# Side-chain changes in a minibinder designed against a DUF1738 protein

The starting design is a 68-residue minibinder that meets a bacterial DUF1738 domain-containing protein through two helices and a long tail. All structures and outcomes here are in silico predictions, with binding judged by how a model scores the interface.

Target sequence: MSETRTDTYQRITDTIIRQLEAGTRPWMQPWNASRLGGSLPKPLRANGESYRGINILLLWIASATHGFRHDRFMTYRQAQELGGQVRKGETGTAIVKYGTITRSTDTNQSDEAGETGENERQIPYLKTYAVFNLSQIDGLPEALYAETVPLPAEQRIERADRFVANTGARIQHGGSRACYIPALDLIRMPPFATFENAEAYHSTVLHELSHWSGSSQRLDRLKSTDRRHQAYQFEELVAEITACFLSADLGITATVRPESASYLASWLAVMKEDSRAIFRAASKAQAAADYLHSLQDQKAAA

Starting design: MSDSDNSFDAVTQSFLREQRQLMERLLAKKADGTITPEEMLILKVLLEDDDGDGDDDDDNVVVIVALQ

Computed backbone of the complex, before any changes:
């Protein structure tokens, strides 16, 4: 039955909606903020690379729910390949993978579809996988269980400053509101001194950098400037998640900005209207983060 | 332990259980020779033990893993 496809998106989205309605944002986990220098690290795959998109949110929820103290997750098979064993009775966390199944229709000589030349069809699918946190696994190499020592706060702030500068985005300081102005290709930020601390400033500028990345000359994501339009409300969700992904990458604490708090009802409305919205938002946020990171590599010779 | 009725765990465990049940049904169909070619492709996907490195691409995704 094809209902399972819609049901999968709806059930995941309902979980996130319940978290938001309870006042908990999956992309902000303040309980662990002090553990790693004041930020929530991205969940890591067995090879040490970060998970991506919606899986980041799913694994952050699981870590908060279970109190996991490690960032790394792996499949049952991966644990065995590394010499470890998932403990008896442990339950995995479901994550998702997009893929396609190639269905050939060239053996179907039905004329109902006409004489189509290339009859391969790609049927997209979403599969769930079970992964286990290191805290559920015994016998892995000792190095994997070692705690990571975070950089000093000053170095993380300096890294965030360089990250912003390396994008080449035009930023003017003034006024009382942060925004991205597409017609001018300009980020407006309140003066630095008006922020409570450097992390509040960077959390805000990363949000505006997300919008900047969406301009027509870059990722071409910005579809509307009408604040009441669903496209605008969706873009704000993208920018919020992007800022949290980047904050995790940079080791700074994501903060709840006043504007973000006022958009909560709009985000809930978007997700209740479209069960796939959070998946698309996380995917777009990952693309924005990837793009902004790509501008860092181009500065290596400087 | 989170045994709450709204829990994220309950939803994610139901996904894993449903997917396992589908895999078991398709394995039974393979064993008795009633599996279709399309079901065989789905079974192959279900048997892959991937490390979860597939990224979401939900611009055009309508997703099914389960045949009911």
């Amino acid at each position: 039955m094809s209902e399972t496809r819609t049901d999968t998106y709806q059930r995941i989205t309902d979980t996130i909606i319940r978290q938001l309605e309870a006042g908990t944002r999956p992309w902000m986990q303040p309980w662990n903020a002090s553990r790693l220098g004041g930020s929530l690290p991205k969940p890591l795959r067995a090879n040490g690379e970060s998970y991506r998109g919606i899986n980041i949110l799913l694994l952050w929820i699981a870590s908060a729910t279970h109190g996991f103290r490690h960032d790394r997750f792996m499949t049952y098979r991966q644990a065995q390949e590394l010499g470890g064993q998932v403990r008896k009775g442990e339950t995995g966390t479901a994550i998702v993978k997009y893929g396609t199944i190639t269905r050939s229709t060239d053996t179907n000589q039905s004329d109902e579809a006409g004489e189509t030349g290339e009859n391969e069809r790609q049927i997209p699918y979403l599969k769930t996988y079970a992964v286990f946190n290191l805290s559920q696994i015994d016998g892995l190499p000792e190095a994997l269980y070692a705690e990571t020592v975070p950089l000093p706060a000053e170095q993380r702030i300096e890294r965030a400053d360089r990250f912003v500068a390396n994008t080449g985005a035009r930023i003017q300081h003034g006024g009382s509101r942060a925004c991205y102005i597409p017609a001018l290709d300009l980020i407006r930020m309140p003066p630095f001194a008006t922020f409570e601390n450097a992390e509040a400033y960077h959390s805000t500028v990363l949000h505006e950098l997300s919008h900047w990345s969406g301009s027509s000359q870059r990722l071409d994501r910005l579809k509307s400037t009408d604040r009441r339009h669903q496209a605008y409300q969706f873009e704000e969700l993208v920018a919020e998640i992007t800022a949290c992904f980047l904050s995790a990458d940079l080791g700074i604490t994501a903060t709840v900005r006043p504007e973000s708090a006022s958009y909560l009802a709009s985000w809930l409305a978007v997700m209740k209207e479209d069960s796939r919205a959070i998946f698309r938002a996380a995917s777009k946020a990952q693309a924005a983060a990837d793009y902004l990171h790509s501008l860092q590599d181009q500065k290596a010779a400087a | 332990m989170s045994d709450s009725d709204n829990s994220f765990d309950a939803v994610t465990q139901s996904f894993l259980r449903e997917q396992r049940q589908l895999m078991e049904r398709l394995l039974a169909k393979k064993a008795d020779g009633t599996i279709t070619p399309e079901e065989m492709l789905i079974l192959k996907v279900l048997l892959e033990d991937d490390d979860g490195d597939g990224d979401d691409d939900d611009d055009n995704v309508v997703v099914i893993v389960a045949l009911q």

The binder's first helix lies across target helices and strands, with Phe8 against target Leu58, Ile61 and Ala62, and Gln19 at target Thr128. Its second helix covers target Ile101, Arg103 and Tyr125. An aspartate-rich loop then passes target Arg45, Arg52 and Lys97, and a valine-rich stretch reaches target Tyr9 and Leu126. Each mutant is made from, and compared with, the best design so far, called the baseline.

## The first helix and the tail

Gln19Glu improves the modelled interface greatly and becomes the baseline. In the binder's first helix, the glutamine packs on target Thr128 and hydrogen-bonds to its side chain and backbone. Glutamate keeps these contacts and also lies against target Lys127, where a negative charge is plausibly welcome. The pose shifts as well, and binder Glu48 gains a salt bridge to target Lys97, so the benefit may not be wholly local.

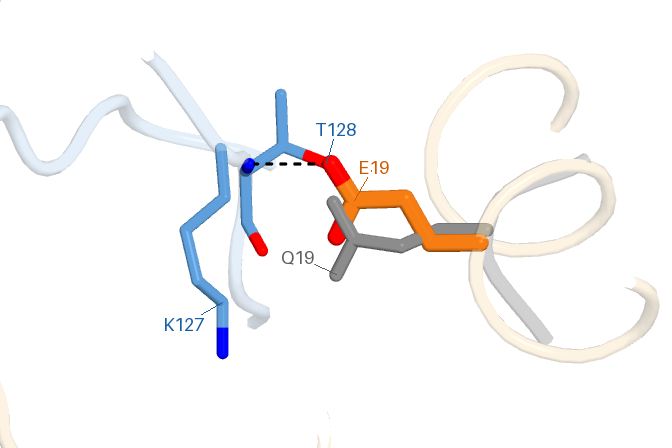
Gln19Glu beside target Lys127 and Thr128, with the old side chain gray, the new one orange and target residues blue. Each close-up shows one of several predicted models, with close polar atoms joined by dashes; the discussion ignores those that don't recur across predictions.

With Asp53Thr and Val62Leu, both in the tail, the modelled interface deteriorates severely. In the baseline, Asp53 touches target Arg52 and hydrogen-bonds to its backbone, while Val62 pairs backbone to backbone with target Pro124 and Leu126. The mutant cannot be placed reliably on the target, so there are no new contacts to explain the loss or assign it to either change.

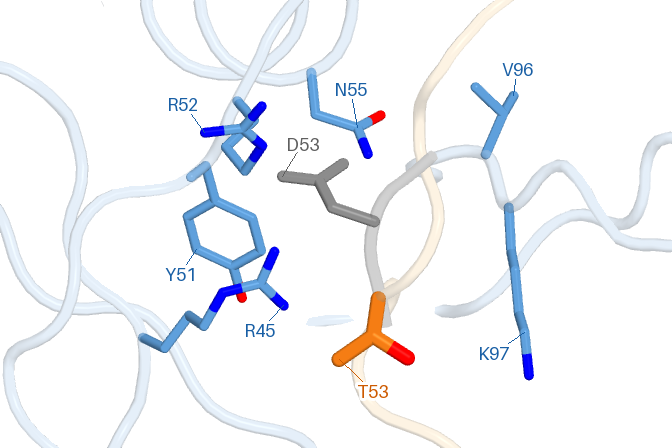
Asp53Thr with target Arg45, Tyr51, Arg52, Asn55, Val96 and Lys97.

Phe15Ile is superior by the score and is carried forward. This first-helix phenylalanine rests on target Thr8, Arg11, Ile12, Ala94 and Thr128, and isoleucine reaches all but Ala94. A compact aliphatic group may fit between the target's helix and strand more easily than a ring, although the contacts alone do not explain the gain.

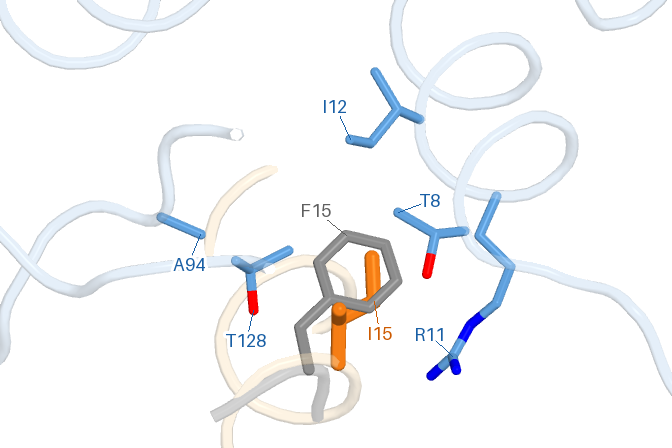
Phe15Ile among target Thr8, Arg11, Ile12, Ala94 and Thr128.

The modelled interface improves with the loop changes Asp55Val and Asp56Gly, and both join the baseline. Valine gives up the aspartate's salt bridge to target Arg52, but still packs on Arg52 and Gln286 and adds target Ser283. Glycine exchanges contact with target Tyr98 for a backbone hydrogen bond to Ser283. Less crowded negative charge and a more pliable backbone may help the loop settle, though the two contributions cannot be separated.

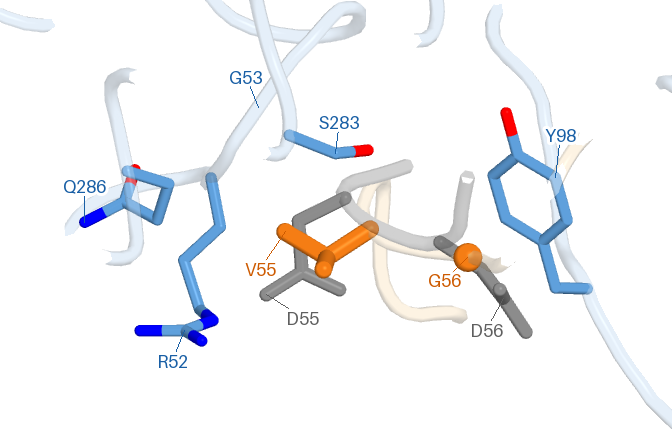
Asp55Val and Asp56Gly with target Arg52, Gly53, Tyr98, Ser283 and Gln286.

Asn6Leu, just ahead of the first helix, leaves the modelled interface essentially unchanged and is not kept. The asparagine's packing on target Arg18 disappears, but the hydrogen bond from the binder's backbone to that arginine survives. This side chain seems to matter little.

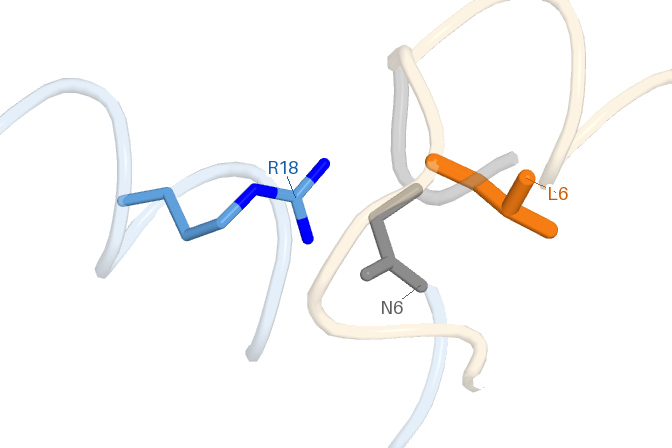
Asn6Leu beside target Arg18.

## The acidic loop

Asp53Glu with Asn60Ala is about level with the baseline by the score, and the pair is set aside. Glutamate preserves the aspartate's salt bridge to target Arg52 and adds backbone pairing with target Val96 and Tyr98. Asn60 only grazes the target, whereas alanine lies on target Tyr98, Pro124 and Tyr125 and forms backbone hydrogen bonds to Tyr9 and Arg276. Losses elsewhere, including bonds from the binder's backbone to target Lys127, may offset these additions.

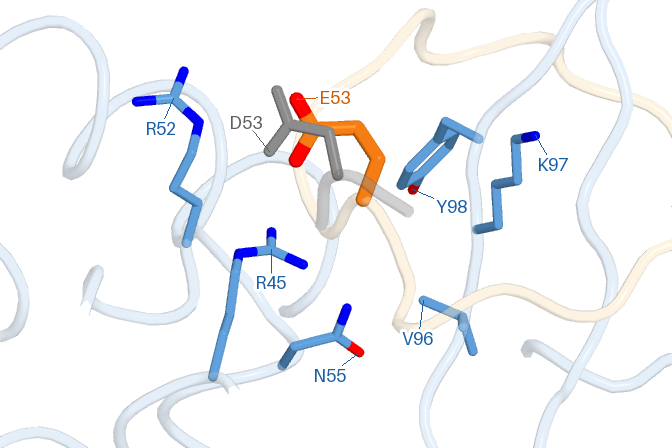
Asp53Glu with target Arg45, Arg52, Asn55, Val96, Lys97 and Tyr98.

Gly52Arg makes the modelled interface deteriorate. The glycine's backbone hydrogen-bonds to target Arg45 and Tyr129, but with arginine only the bond to Tyr129 remains, and binder Asp51 loses its own bond to that tyrosine. A large cation is probably ill suited to a spot so near target Arg45.

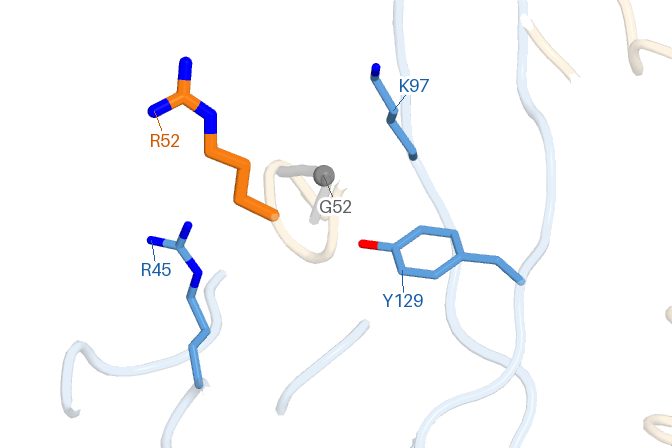
Gly52Arg with target Arg45, Lys97 and Tyr129.

The mutant carrying Asp51Asn and Gly54Trp is inferior by the score. Asp51 forms a salt bridge to target Arg45 and hydrogen bonds to Gln78 and Tyr129, whereas neutral asparagine offers only a backbone bond to Arg45. Tryptophan packs widely, against target Tyr9, Val96, Lys97, Tyr98, Leu126 and Phe279, but the glycine's backbone pairing with target Ile54 is lost. The added hydrophobic contact apparently fails to repay the disrupted polar network, and either change could be responsible.

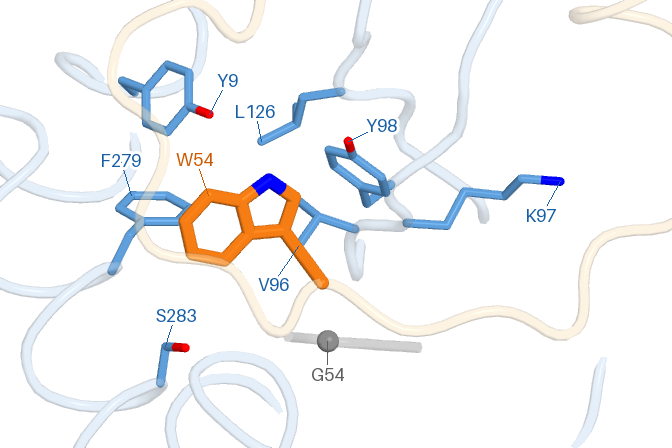
Gly54Trp among target Tyr9, Val96, Lys97, Tyr98, Leu126, Phe279 and Ser283.

## Along the first helix and the target's strands

The modelled interface deteriorates with Glu19Ile and Ile64Gly. Isoleucine at position 19 still touches target Thr128, but cannot make the glutamate's hydrogen bonds and loses contact with target Lys127. In the tail, Ile64 covers target Tyr125 and Lys127 and pairs with the backbone of Leu126, which glycine merely brushes. Both changes loosen contact with the same target strand, and either might account for the decline.

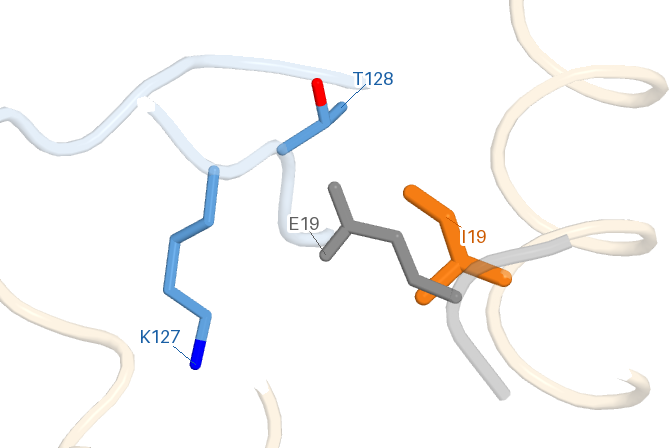
Glu19Ile beside target Lys127 and Thr128.

Glu18Pro with Asp59Glu has little net effect on the modelled interface, so the baseline stands. Proline in the first helix has no lasting target contact to replace the glutamate's salt bridge with target Arg11. In the loop, Asp59 forms a salt bridge with target Arg280, while the longer glutamate only skims Arg276. These bridges may be dispensable, or new packing by binder Phe8 on target Thr65 and His66 may compensate.

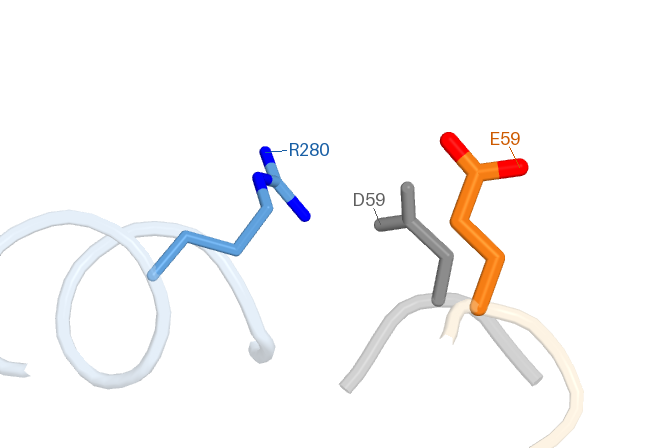
Asp59Glu near target Arg280.

The modelled interface holds steady with Thr12Leu, which is not adopted. Threonine and leucine both pack on target Ala94 from the first helix. The larger, more hydrophobic side chain finds no further partner, which may be why it brings no advantage.

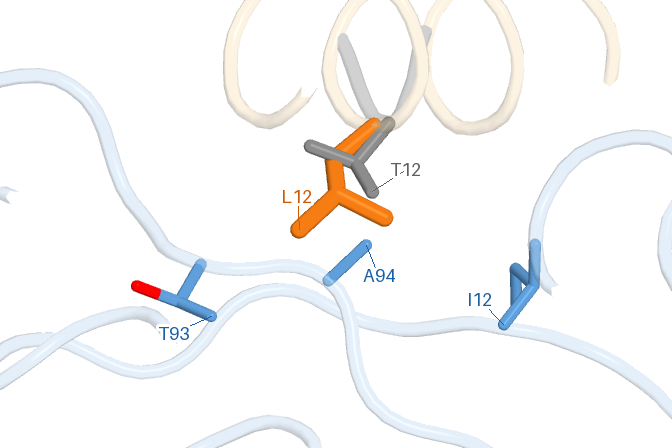
Thr12Leu with target Ile12, Thr93 and Ala94.

Phe8Tyr with Ile64Leu is inferior by the score. Phenylalanine sits on the hydrophobic patch of target Leu58, Ile61 and Ala62. Tyrosine hydrogen-bonds to the Leu58 backbone but packs only on Ile61. Leucine at position 64 retains the pairing with target Leu126 and the contact with Lys127, but leaves Tyr125. Both changes are conservative, yet each gives up packing, a possible source of the decline.

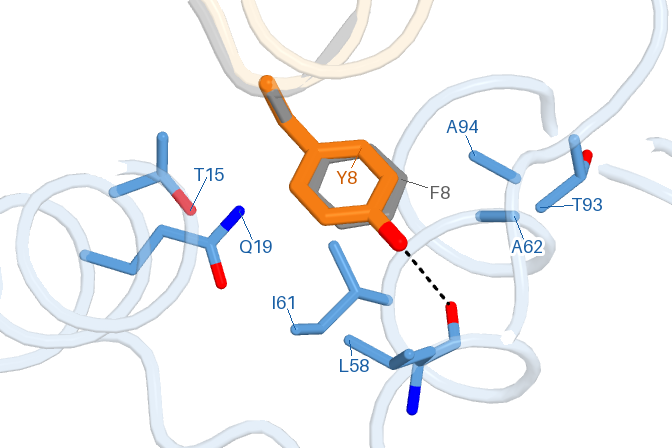
Phe8Tyr with target Thr15, Gln19, Leu58, Ile61, Ala62, Thr93 and Ala94.

Under Phe8Ile and Asp9Gln, the modelled interface deteriorates. Isoleucine touches target Thr15 and Ile61 but misses Leu58 and Ala62. Glutamine keeps the aspartate's hydrogen bond to target His66 and also packs against it. As with tyrosine at position 8, poorer coverage of the hydrophobic patch is a reasonable explanation, although neither replacement is tested alone.

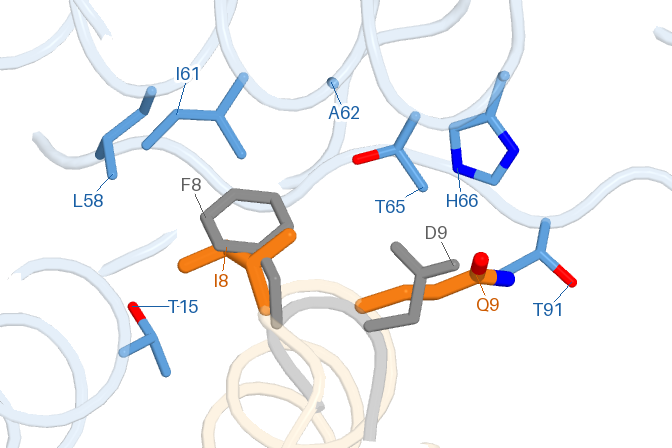
Phe8Ile and Asp9Gln with target Thr15, Leu58, Ile61, Ala62, Thr65, His66 and Thr91.

## Polar contacts of the helices and loop

Gln13Thr with Asp53Leu gives an inferior modelled interface. From the first helix, Gln13 hydrogen-bonds to the backbone of target Gly92, while the shorter threonine makes no consistent contact. Leucine cannot replace the salt bridge from Asp53 to target Arg52 and only glances off target Arg45, Arg52 and Asn55. Either lost polar contact could underlie the result.

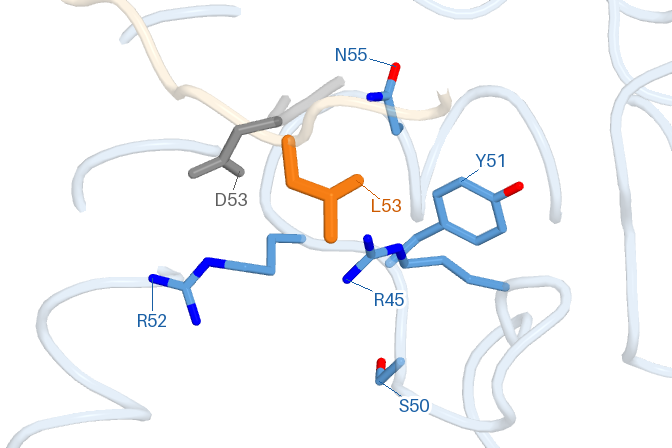
Asp53Leu with target Arg45, Ser50, Tyr51, Arg52 and Asn55.

The modelled interface deteriorates when Glu19Asp is combined with Asp58His. Aspartate at position 19 keeps a hydrogen bond to target Thr128 and gains a salt bridge to target Arg5, but loses the bond to the Thr128 backbone and the packing on Lys127. In the loop, histidine retains the hydrogen bonds of Asp58 to target Tyr9 and Arg276, but not its bond to Tyr98 or its packing on Arg276 and Arg280. Shorter reach at position 19 and the loss of an acid near these arginines are both plausible causes.

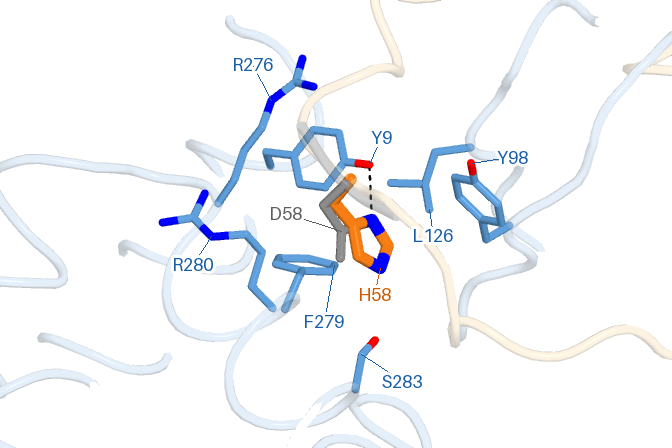
Asp58His among target Tyr9, Tyr98, Leu126, Arg276, Phe279, Arg280 and Ser283.

Glu38Asp with Asp53Glu improves the modelled interface, and both are carried forward. In the second helix, aspartate keeps the glutamate's packing and salt bridge with target Arg103. Glu53 retains the bridge to target Arg52, pairs with the backbone of Val96 and Tyr98, and packs on Lys97. Binder Glu19 also gains a salt bridge to target Lys127. Because Asp53Glu brings no net gain alongside Asn60Ala, and neither change here is tested alone, the credit belongs to the pair.

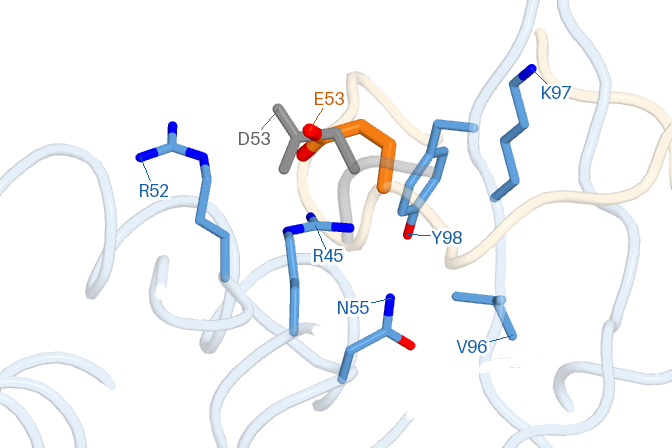
Asp53Glu with target Arg45, Arg52, Asn55, Val96, Lys97 and Tyr98.

## What the target asks of a binder

The best design carries Phe15Ile, Gln19Glu, Glu38Asp, Asp53Glu, Asp55Val and Asp56Gly. Its interface is predicted with confidence and is far superior by the score to that of the starting design.

Final design: MSDSDNSFDAVTQSILREERQLMERLLAKKADGTITPDEMLILKVLLEDDDGEGVGDDDNVVVIVALQ

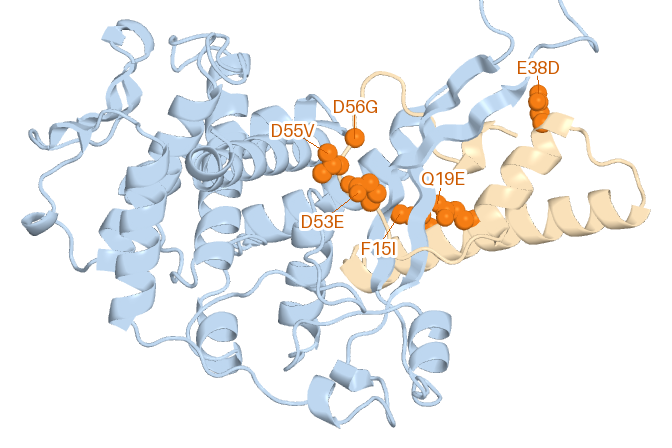
The whole final complex, with the target pale blue, the binder pale orange and side chains that differ from the start shown as orange spheres.

The predictions most clearly favor glutamate at binder position 19, beside target Lys127 and Thr128, and isoleucine over phenylalanine at position 15. Evidence from paired changes supports Phe8 on the patch around target Leu58 and Ile61, Ile64 along target Tyr125 and Lys127, and Val55 with Gly56 near target Ser283. It also favors acids at binder positions 38, 51, 53 and 58, facing target Arg103, Arg45, Arg52 and Arg276 respectively. Binder positions 6, 12, 18 and 59 appear more tolerant.

The predictions argue against arginine at binder position 52 and, less directly, against bulk at position 54, shorter side chains at 13 and 19, or an uncharged residue at 53. The tail's backbone pairing with target Pro124 and Leu126 also seems worth preserving. Overall, they favor closely fitted hydrophobic groups and well-placed acids over added bulk or charge for its own sake.